Biochemist: The target is the anaerobic ribonucleoside-triphosphate reductase activating protein, or possibly one domain of it, a radical SAM enzyme that switches on its partner reductase. The binder is a nanobody. Both chains are numbered sequentially as shown, so binder positions may differ from the usual antibody schemes.
Target sequence: MNIRGFIETSFLDWDGKISSVVFLPYCNFKCPFCDNGLLIENPEADLPEVKLEAVDDFIKRRKDFIDGIVISGGEPTIHPWLTDLIRHFKEKGMLVKLDTNGASPNQLTNLLTSKLIDYIAMDIKAPFNDKYHAAAGQKIDLGKVRESVKLIMNSGLDYEFRTTVVPTILDEPEIEAMARSIAGAKKYALQQFVPDHTLDERLRMIAPHPKEKILKMAEIAKKHIANTIVRGV
Starting nanobody: QVQLQESGGGLVQAGGSLRLSCAASGNISSIDAMGWYRQAPGKEREFVAAIKTSGSTYYADSVKGRFTISRDNAKNTVYLQMNSLKPEDTAVYYCASATNGYWGQGTQVTVSS

A model of the two together, with the target as the first chain:
């Protein structure tokens, strides 16, 4: 198992819970706005390994306070050992949240069938058209992403979809199209764009949309998804 | 739609004490955990302490034994008692809620040597 980042305590990575976060290396997307670029490009050269024993020792010391583990990073679903890692944390008594880009519906089916995951957050990066390829930083199979949306919505799990509102890709019409495509979802989160550490350095000069515009986008999305929230504004 | 308002910051000499307060208002019925982060100039925001409605607490190693977090559930207020303050504790202290990631505006704490 290959862990390249560890946050002991977070209020910010699992709504309503206090969580630890583990970051897994590598991604099957190259999103230009990704703020985890060290995980994507050369993680084994740029990031020290986090030993699973160190994570286990922390959980043992603070199980009385930490509700669960968020598995994030690049893209966790590309790792064949992901289910074993999830099972490991479940056996330690932790709830598990999975962050995913949804590009691997077959892997999601296996994970959902295992019944080990307590919460899923899936990114919806753009409308399901050519803008999705721009947001993903490469050509991707939109049919697979759509399949993952349906798998998650029909899973019976708690979940959310979330979108980073990148100003050069997404404006109000795109947000409405995206919300319509996942209409009836339990939760949709609009996240403010953060330019500080983007994978594509050219985005670091782009001003985020004003707070008021993000709030308006949330009102637009609420027409299709009643539980739409805003983060980072 | 929760608002968090910090108060109690200020200037204090090393070895002194301050008490921070964070009052939560709005739709607060779903908030289980609240706590404090701090940010020194030129540094990333770091976790300080947290408390659940159950009274369960957690502290960063750097403040353990010197800081005490407490909660008045009837007033929806969380307190941070900061004793034996050091210059290294100088930062803007932010109140935070686990639910929906709400933040306060921050209160400045300055510890002079």
């Amino acid at each position: 198992m290959n862990i390249r980042g560890f946050i002991e305590t977070s209020f910010l990575d699992w709504d309503g819970k206090i969580s630890s976060v583990v970051f897994l290396p590598y991604c099957n997307f190259k999103c230009p706005f990704c703020d985890n670029g060290l995980l994507i490009e050369n993680p084994e050269a740029d990031l020290p390994e986090v030993k699973l024993e160190a994570v286990d020792d922390f959980i043992k010391r603070r199980k009385d306070f930490i509700d669960g583990i968020v598995i994030s990073g690049g893209e966790p679903t590309i790792h064949p050992w992901l289910t074993d890692l999830i099972r490991h944390f479940k056996e330690k008594g932790m709830l598990v949240k999975l962050d995913t880009n949804g590009a691997s519906p077959n892997q999601l089916t296996n994970l959902l069938t295992s019944k080990l995951i307590d919460y899923i957050a899936m990114d919806i990066k753009a409308p399901f058209n050519d803008k999705y390829h721009a947001a993903a930083g490469q050509k991707i199979d939109l049919g697979k992403v759509r399949e993952s949306v349906k798998l998650i919505m029909n899973s019976g799990l708690d979940y959310e979809f979330r979108t980073t509102v990148v100003p050069t890709i997404l404006d109000e019409p795109e947000i409405e199209a995206m919300a319509r495509s996942i209409a009836g979802a339990k939760k949709y989160a609009l996240q403010q764009f953060v330019p500080d550490h983007t994978l594509d350095e050219r985005l670091r000069m782009i001003a985020p949309h004003p707070k008021e515009k993000i709030l308006k986008m949330a009102e637009i999305a609420k027409k299709h998804i009643a539980n739409t929230i805003v983060r980072g504004v | 739609q929760v608002q968090l308002q910090e108060s109690g910051g200020g200037l204090v000499q090393a070895g002194g004490s301050l008490r921070l307060s964070c009052a939560a208002s709005g739709n607060i019925s779903s908030i289980d955990a609240m706590g404090w982060y701090r940010q020194a100039p030129g540094k990333e925001r770091e976790f300080v302490a947290a408390i659940k409605t159950s009274g369960s607490t957690y502290y960063a190693d750097s403040v353990k034994g010197r800081f005490t977090i407490s909660r008045d559930n009837a007033k929806n207020t969380v307190y941070l008692q900061m004793n034996s303050l050091k210059p290294e504790d100088t930062a803007v202290y932010y109140c935070a809620s686990a639910t929906n990631g709400y933040w306060g505006q921050g209160t400045q704490v300055t510890v002079s040597s």
How does this starting design sit?

Structural biologist: One caution first: the complexes are computer models, and every verdict on binding is calculated from them, not measured. In the starting model, the nanobody covers a patch formed by the target's loops at 8–17 and 64–67, with F58 and R62 from a helix and I18 from a strand. The target's F11 is central, touched by the binder's Y37, F47, A50 and A96. The binder's Y58 lies across the target's T9, F58, R62 and F65. K52 forms a salt bridge with the target's D67 and an H-bond to the backbone of F65. In CDR3, the backbones of A98 and N100 H-bond to the target's G16 and D15.

Biochemist: The first mutant carries M34Y in CDR1 and A98F in CDR3. What is the effect?

Structural biologist: A large predicted loss, so the template stays as it is. M34 only grazes the target's F11, while A98 bonds backbone to backbone with G16. The model finds no reliable placement for the mutant, so its new contacts can't be read. Two bulky rings may be too large for this close-fitting surface, though the pair doesn't show which edit matters more.

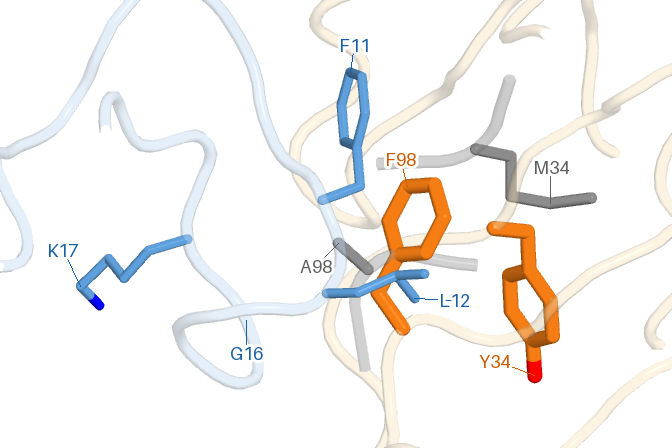
Close-up of M34Y and A98F, with the old side chains in gray, the new ones in orange and the target's F11, L12, G16 and K17 in blue. Here and below, any dashes link polar atoms that lie close in one sampled model; the description keeps to bonds found in a majority of the models.

Biochemist: Now CDR2: A50L and S56W together, on the same template.

Structural biologist: This mutant is predicted to bind far more weakly, and neither edit is kept. A50 is a small side chain resting against the target's F11 and F65, and S56 lightly meets D64 and F65. Both replacements are much larger, and crowding is a plausible reason. The mutant's own placement is too uncertain to confirm it.

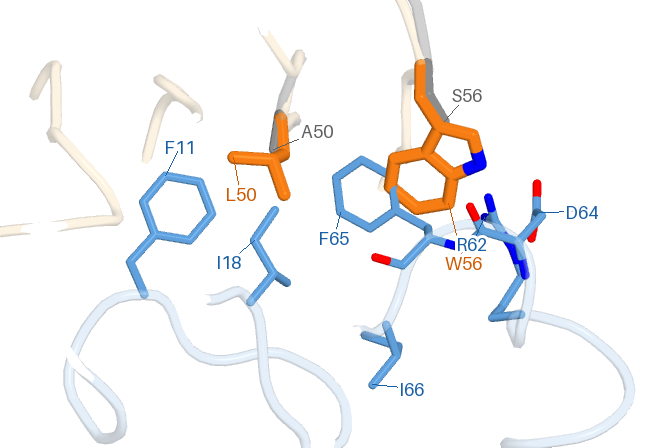
Close-up of A50L and S56W laid onto the earlier design's pose, with the target's F11, I18, R62, D64, F65 and I66.

Biochemist: What about S56D with Y58F, also in CDR2?

Structural biologist: The predicted effect is negative, and the template is unchanged. S56 sits by the target's D64 and F65, while Y58 covers T9, F58, R62 and F65. Y58F removes only a hydroxyl, whereas S56D puts a negative charge near the target's negative D64. Repulsion there could contribute, but the edits came together and the modelled pose is unclear.

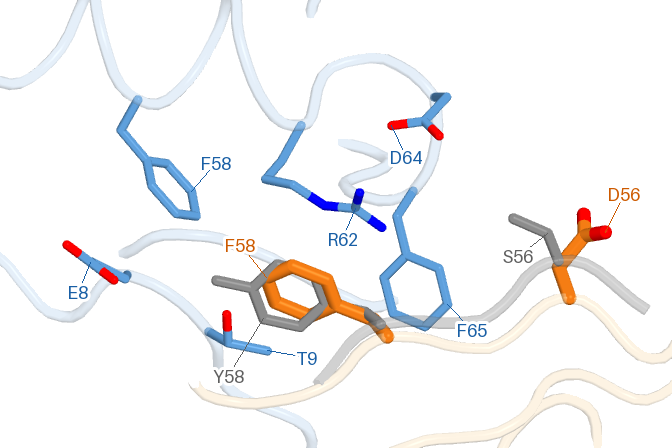
Close-up of S56D and Y58F, with the target's E8, T9, F58, R62, D64 and F65.

Biochemist: Back to CDR1, with M34W and G35M.

Structural biologist: Binding is predicted to weaken greatly, so both edits are dropped. In the template, M34 and G35 each make only slight contact with the target's F11. Both edits add bulk, which this spot may not have room for. No dependable arrangement emerges for the mutant, so that remains an inference.

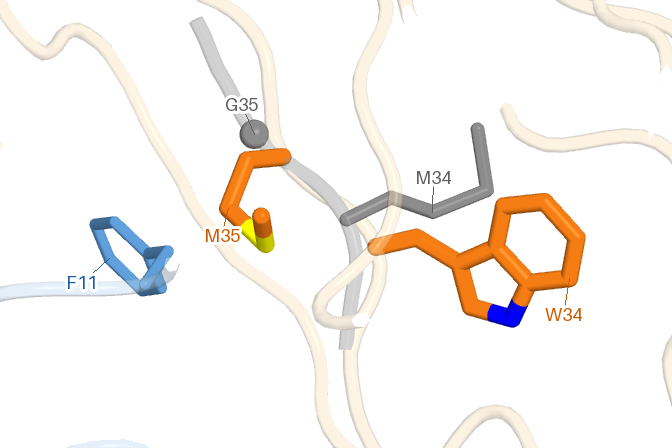
Close-up of M34W and G35M, with the target's F11.

Biochemist: A50S and Y58T make both CDR2 side chains small and polar. How does that mutant do?

Structural biologist: It suffers a large predicted loss, and the template stands. A50 lies against the target's F11 and F65, and Y58 spreads over T9, F58, R62 and F65. Serine and threonine offer less greasy surface to those phenylalanines, a likely reason for the drop. The model gives no trustworthy new contacts, and the two edits can't be separated.

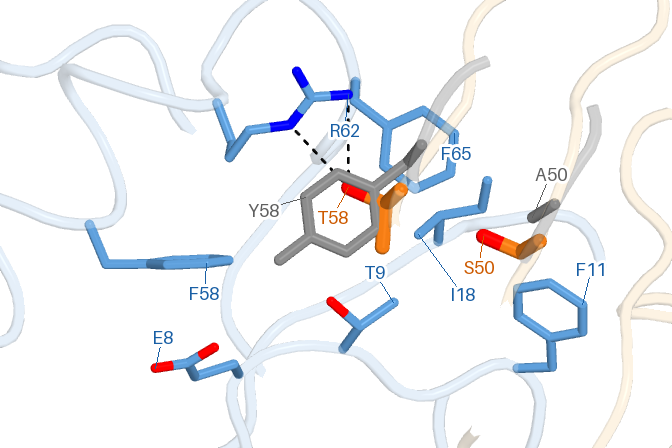
Close-up of A50S and Y58T, with the target's E8, T9, F11, I18, F58, R62 and F65.

Biochemist: Y58F returns, this time with its neighbor Y59Q.

Structural biologist: There is essentially no predicted change, so the edits are not carried forward. F58 in the binder keeps all of Y58's contacts, with the target's T9, F58, R62 and F65. Y59 merely brushed the target's R62, and Q59 has no lasting contact. The ring at 58 seems to matter more than its hydroxyl, at least in this pairing.

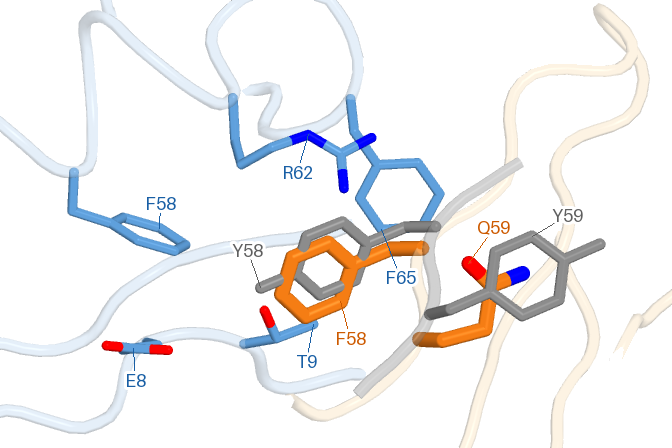
Close-up of Y58F and Y59Q, with the target's E8, T9, F58, R62 and F65.

Biochemist: In CDR3, A98G and N100R come next.

Structural biologist: The mutant is predicted to bind more weakly, and the template remains. A98 and N100 hold the target's G16 and D15 through their own backbones, so changing the side chains need not remove either bond. With no clear pose for the mutant, the contacts leave this loss unexplained.

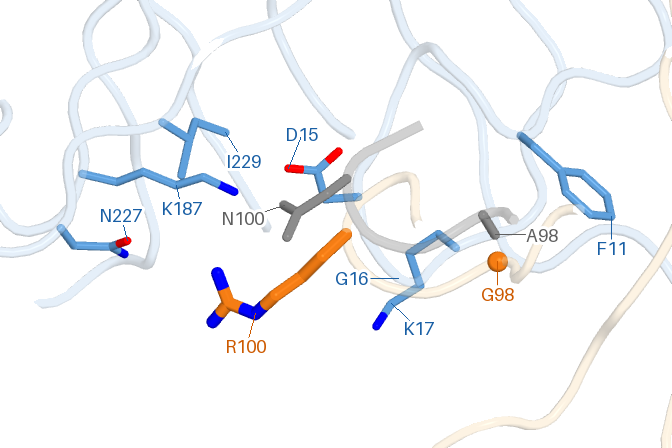
Close-up of A98G and N100R, with the target's F11, D15, G16, K17, K187, N227 and I229.

Biochemist: Position 100 is also changed in the next mutant, as N100D, alongside S56R in CDR2.

Structural biologist: Another predicted loss, and neither edit is adopted. N100 offers its backbone to the target's D15, and S56 sits beside D64. R56 could in principle attract the negative D64, yet the pair still does worse. Charge alone therefore doesn't account for the result, and the uncertain placement hides the cause.

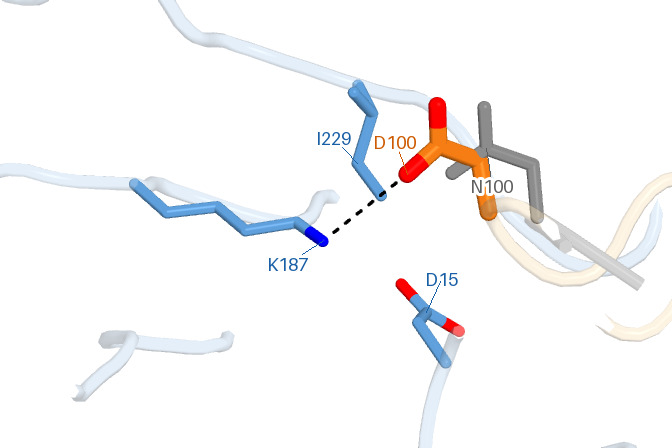
Close-up of N100D, with the target's D15, K187 and I229.

Biochemist: And S56Y with T99R, joining CDR2 and CDR3 edits?

Structural biologist: The predicted effect is negative, leaving the template in place. S56 has light contact with the target's D64 and F65, and T99 with D15 and G16. Tyrosine is far larger than serine, so crowding at 56 is possible. The modelled position is too unsure to say what T99R does by itself.

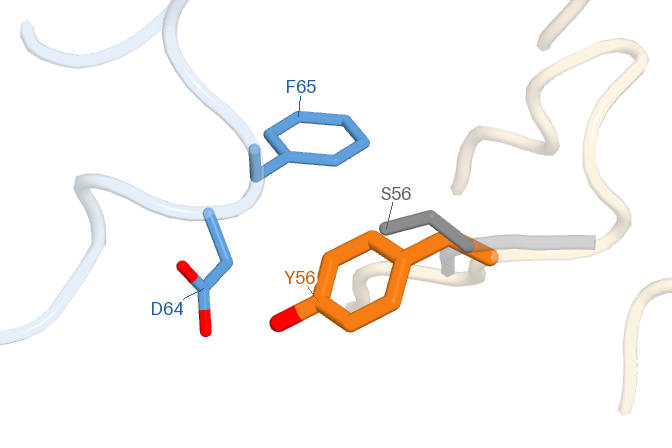
Close-up of S56Y, with the target's D64 and F65.

Biochemist: G35F and Y59E pair a CDR1 edit with one in CDR2.

Structural biologist: This gives a large predicted loss, and the template is kept. G35 just reaches the target's F11, and Y59 just reaches R62. Glutamate could suit the positive R62, so the bulky ring replacing glycine at 35 is the likelier problem. That is only an inference, since the mutant has no settled pose.

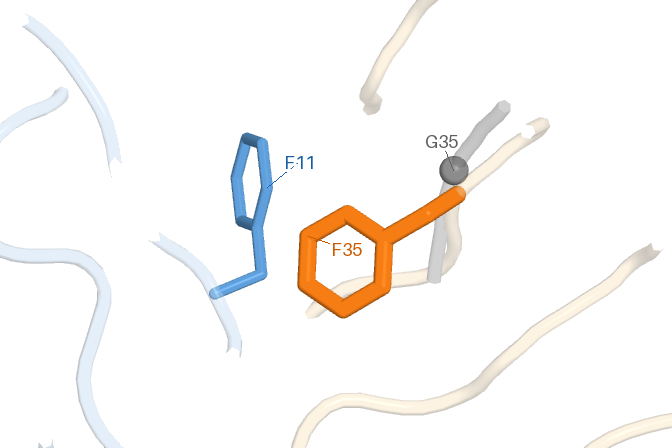
Close-up of G35F, with the target's F11.

Biochemist: Next is Y58M in CDR2, with G101N in CDR3.

Structural biologist: A large predicted gain, and both edits enter the template. M58 keeps the contacts with the target's T9, F58, R62 and F65, and adds I66. N101 touches L12 and D15 only lightly, as G101 did, while the binder's F47 loses its contact with F11. Methionine's long, greasy side chain suits I66, which may help, but G101N could also contribute.

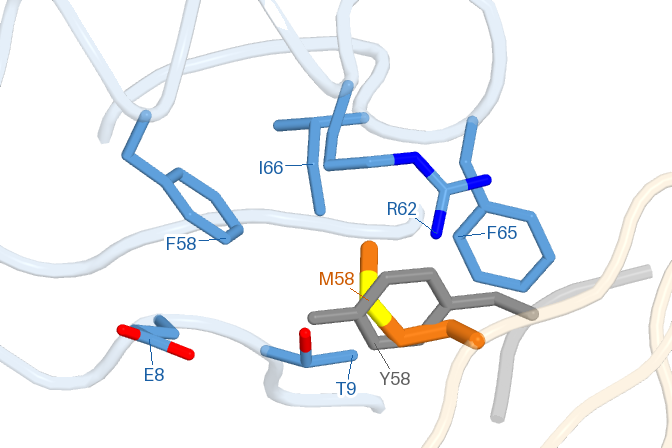
Close-up of Y58M, with the target's E8, T9, F58, R62, F65 and I66.

Biochemist: On that new template, A33K in CDR1 is combined with N101D in CDR3.

Structural biologist: The mutant is predicted to bind more weakly, so A33 and N101 stay. K33 still rests on the target's I18 and gains an H-bond to the backbone of G16. D101 gains one to the backbone of G232. Against that, K52 no longer lies on I18, and S56 loses its H-bond to D64. A charged lysine is also a poor match for greasy I18, a possible part of the cost.

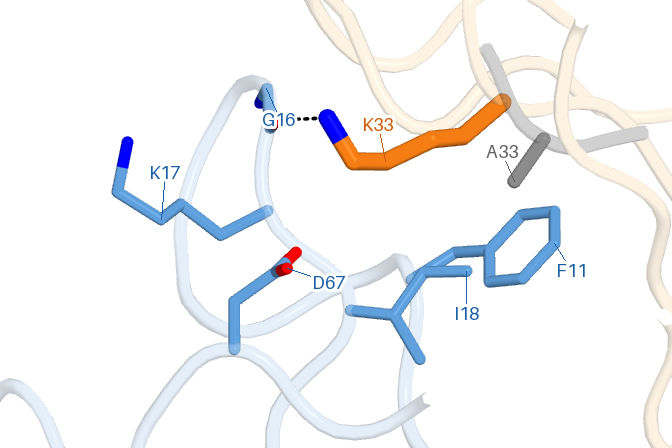
Close-up of A33K, with the target's F11, G16, K17, I18 and D67.

Biochemist: T99R is tried again, now with M34L.

Structural biologist: This time the predicted effect is positive, and both edits join the template. L34 grazes the target's F11 just as M34 did. R99 lies firmly against G16, where T99 made only slight contact. The longer side chain may give CDR3 more surface to share with the target, though M34L isn't tested separately.

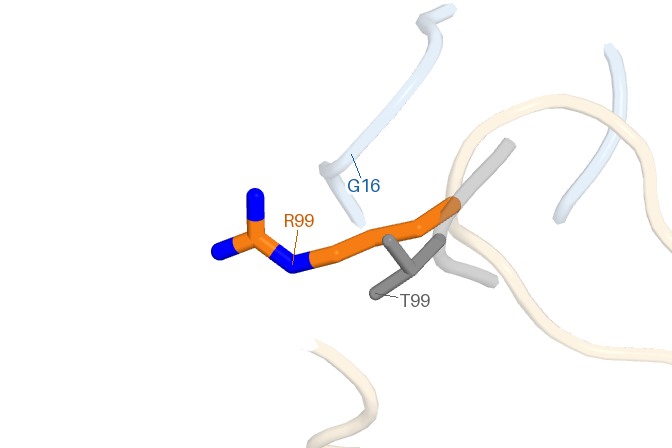
Close-up of T99R, with the target's G16.

Biochemist: A33K and N101D come back on this updated template. Does the new background matter?

Structural biologist: The verdict is again a predicted loss, and neither edit is taken up. K33 again bonds to the backbone of the target's G16 and touches I18, and N100 gains a backbone H-bond to D15. D101 brushes L12, D15, R231 and G232, where N101 brushed only L12 and R231. Bringing D101 near the target's negative D15 may be unfavorable. More contacts, then, don't guarantee a better prediction.

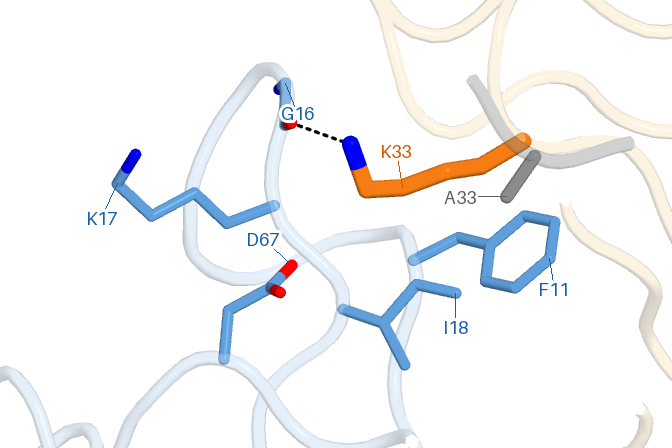
Close-up of A33K, with the target's F11, G16, K17, I18 and D67.

Biochemist: Here A33K is paired instead with T53D in CDR2.

Structural biologist: Tighter binding isn't predicted here either: the result is a loss, and the template holds. K33 makes the same contacts with the target's G16 and I18, and N100 again gains its bond to D15. D53, like T53, has no lasting contact. Y37 loses its touch on L12, and S56 its H-bond to D64. A33K now sits in losing pairs with and without N101D, which makes the lysine a suspect without proving its guilt.

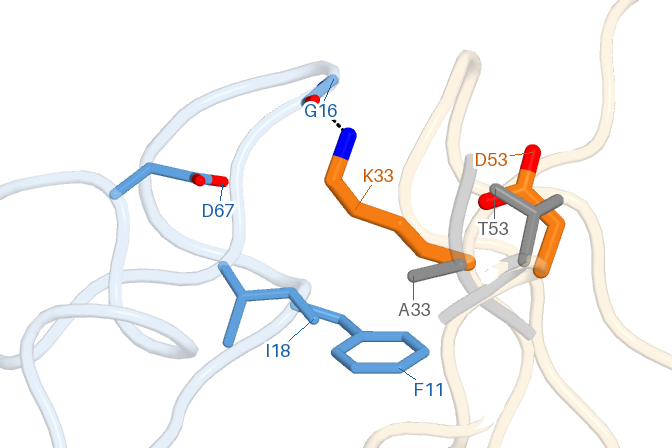
Close-up of A33K and T53D, with the target's F11, G16, I18 and D67.

Biochemist: What happens with S97A and A98N, side by side in CDR3?

Structural biologist: A predicted gain, and both edits are carried forward. N98 keeps the contact with the target's F11 and the backbone bond to G16, while A97 grazes F11 as S97 did. Elsewhere, A33 now also rests on F11, and N100 gains a backbone H-bond to D15. The small shift in CDR3 may help, but the contacts don't show which edit is responsible.

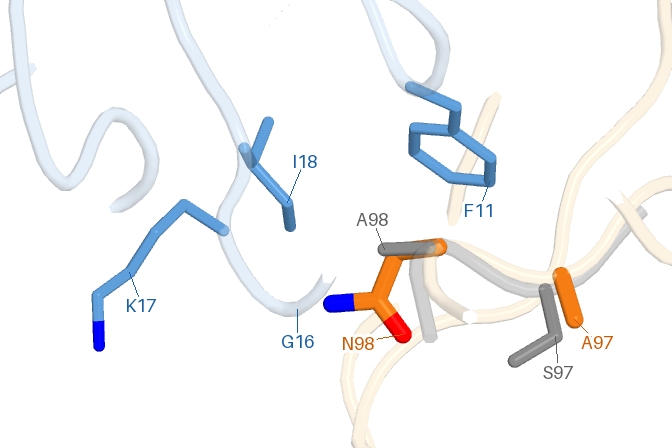
Close-up of S97A and A98N, with the target's F11, G16, K17 and I18.

Biochemist: Which design is the overall best, then?

Structural biologist: This last mutant, predicted to bind far more tightly than the starting design. It carries M34L, Y58M, S97A, A98N, T99R and G101N.
Final nanobody: QVQLQESGGGLVQAGGSLRLSCAASGNISSIDALGWYRQAPGKEREFVAAIKTSGSTMYADSVKGRFTISRDNAKNTVYLQMNSLKPEDTAVYYCAANRNNYWGQGTQVTVSS

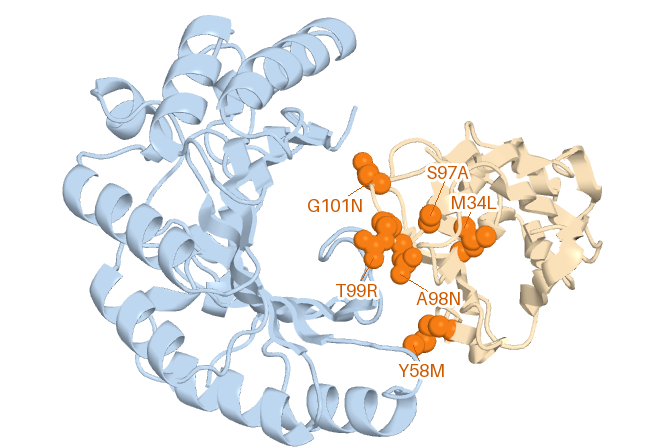
The whole final complex, with the target in pale blue, the binder in pale orange and the side chains that differ from the start as orange spheres.

Biochemist: What does this target want from a binder?

Structural biologist: The predictions favor a greasy, close-fitting center around the target's F11, I18 and F65. A33 and A50 serve there as small side chains; lysine at 33, and leucine or serine at 50, appear only in losing pairs. Position 58 wants a broad or long greasy side chain: phenylalanine can match tyrosine, methionine features in the large gain, and threonine in a large loss.

K52 is worth keeping for its salt bridge with D67 and its bond to the backbone of F65, though no edit tests it. Keep S56 small: every larger replacement tried came in a losing pair, and in the final model serine H-bonds to D64.

In CDR1, avoid bulk at G35 and large aromatic rings at 34, where leucine is tolerated. In CDR3, preserve the backbone bonds from 98 and 100 to G16 and D15. Asparagine works at 98 in the best design, while phenylalanine and glycine sit in losing pairs. N100 is best left alone, and N101 looks preferable to aspartate. R99 can add contact with G16, but its benefit depends on context or partner, since it also appears in a losing pair. Most edits were tested in pairs, so these remain leanings, not rules.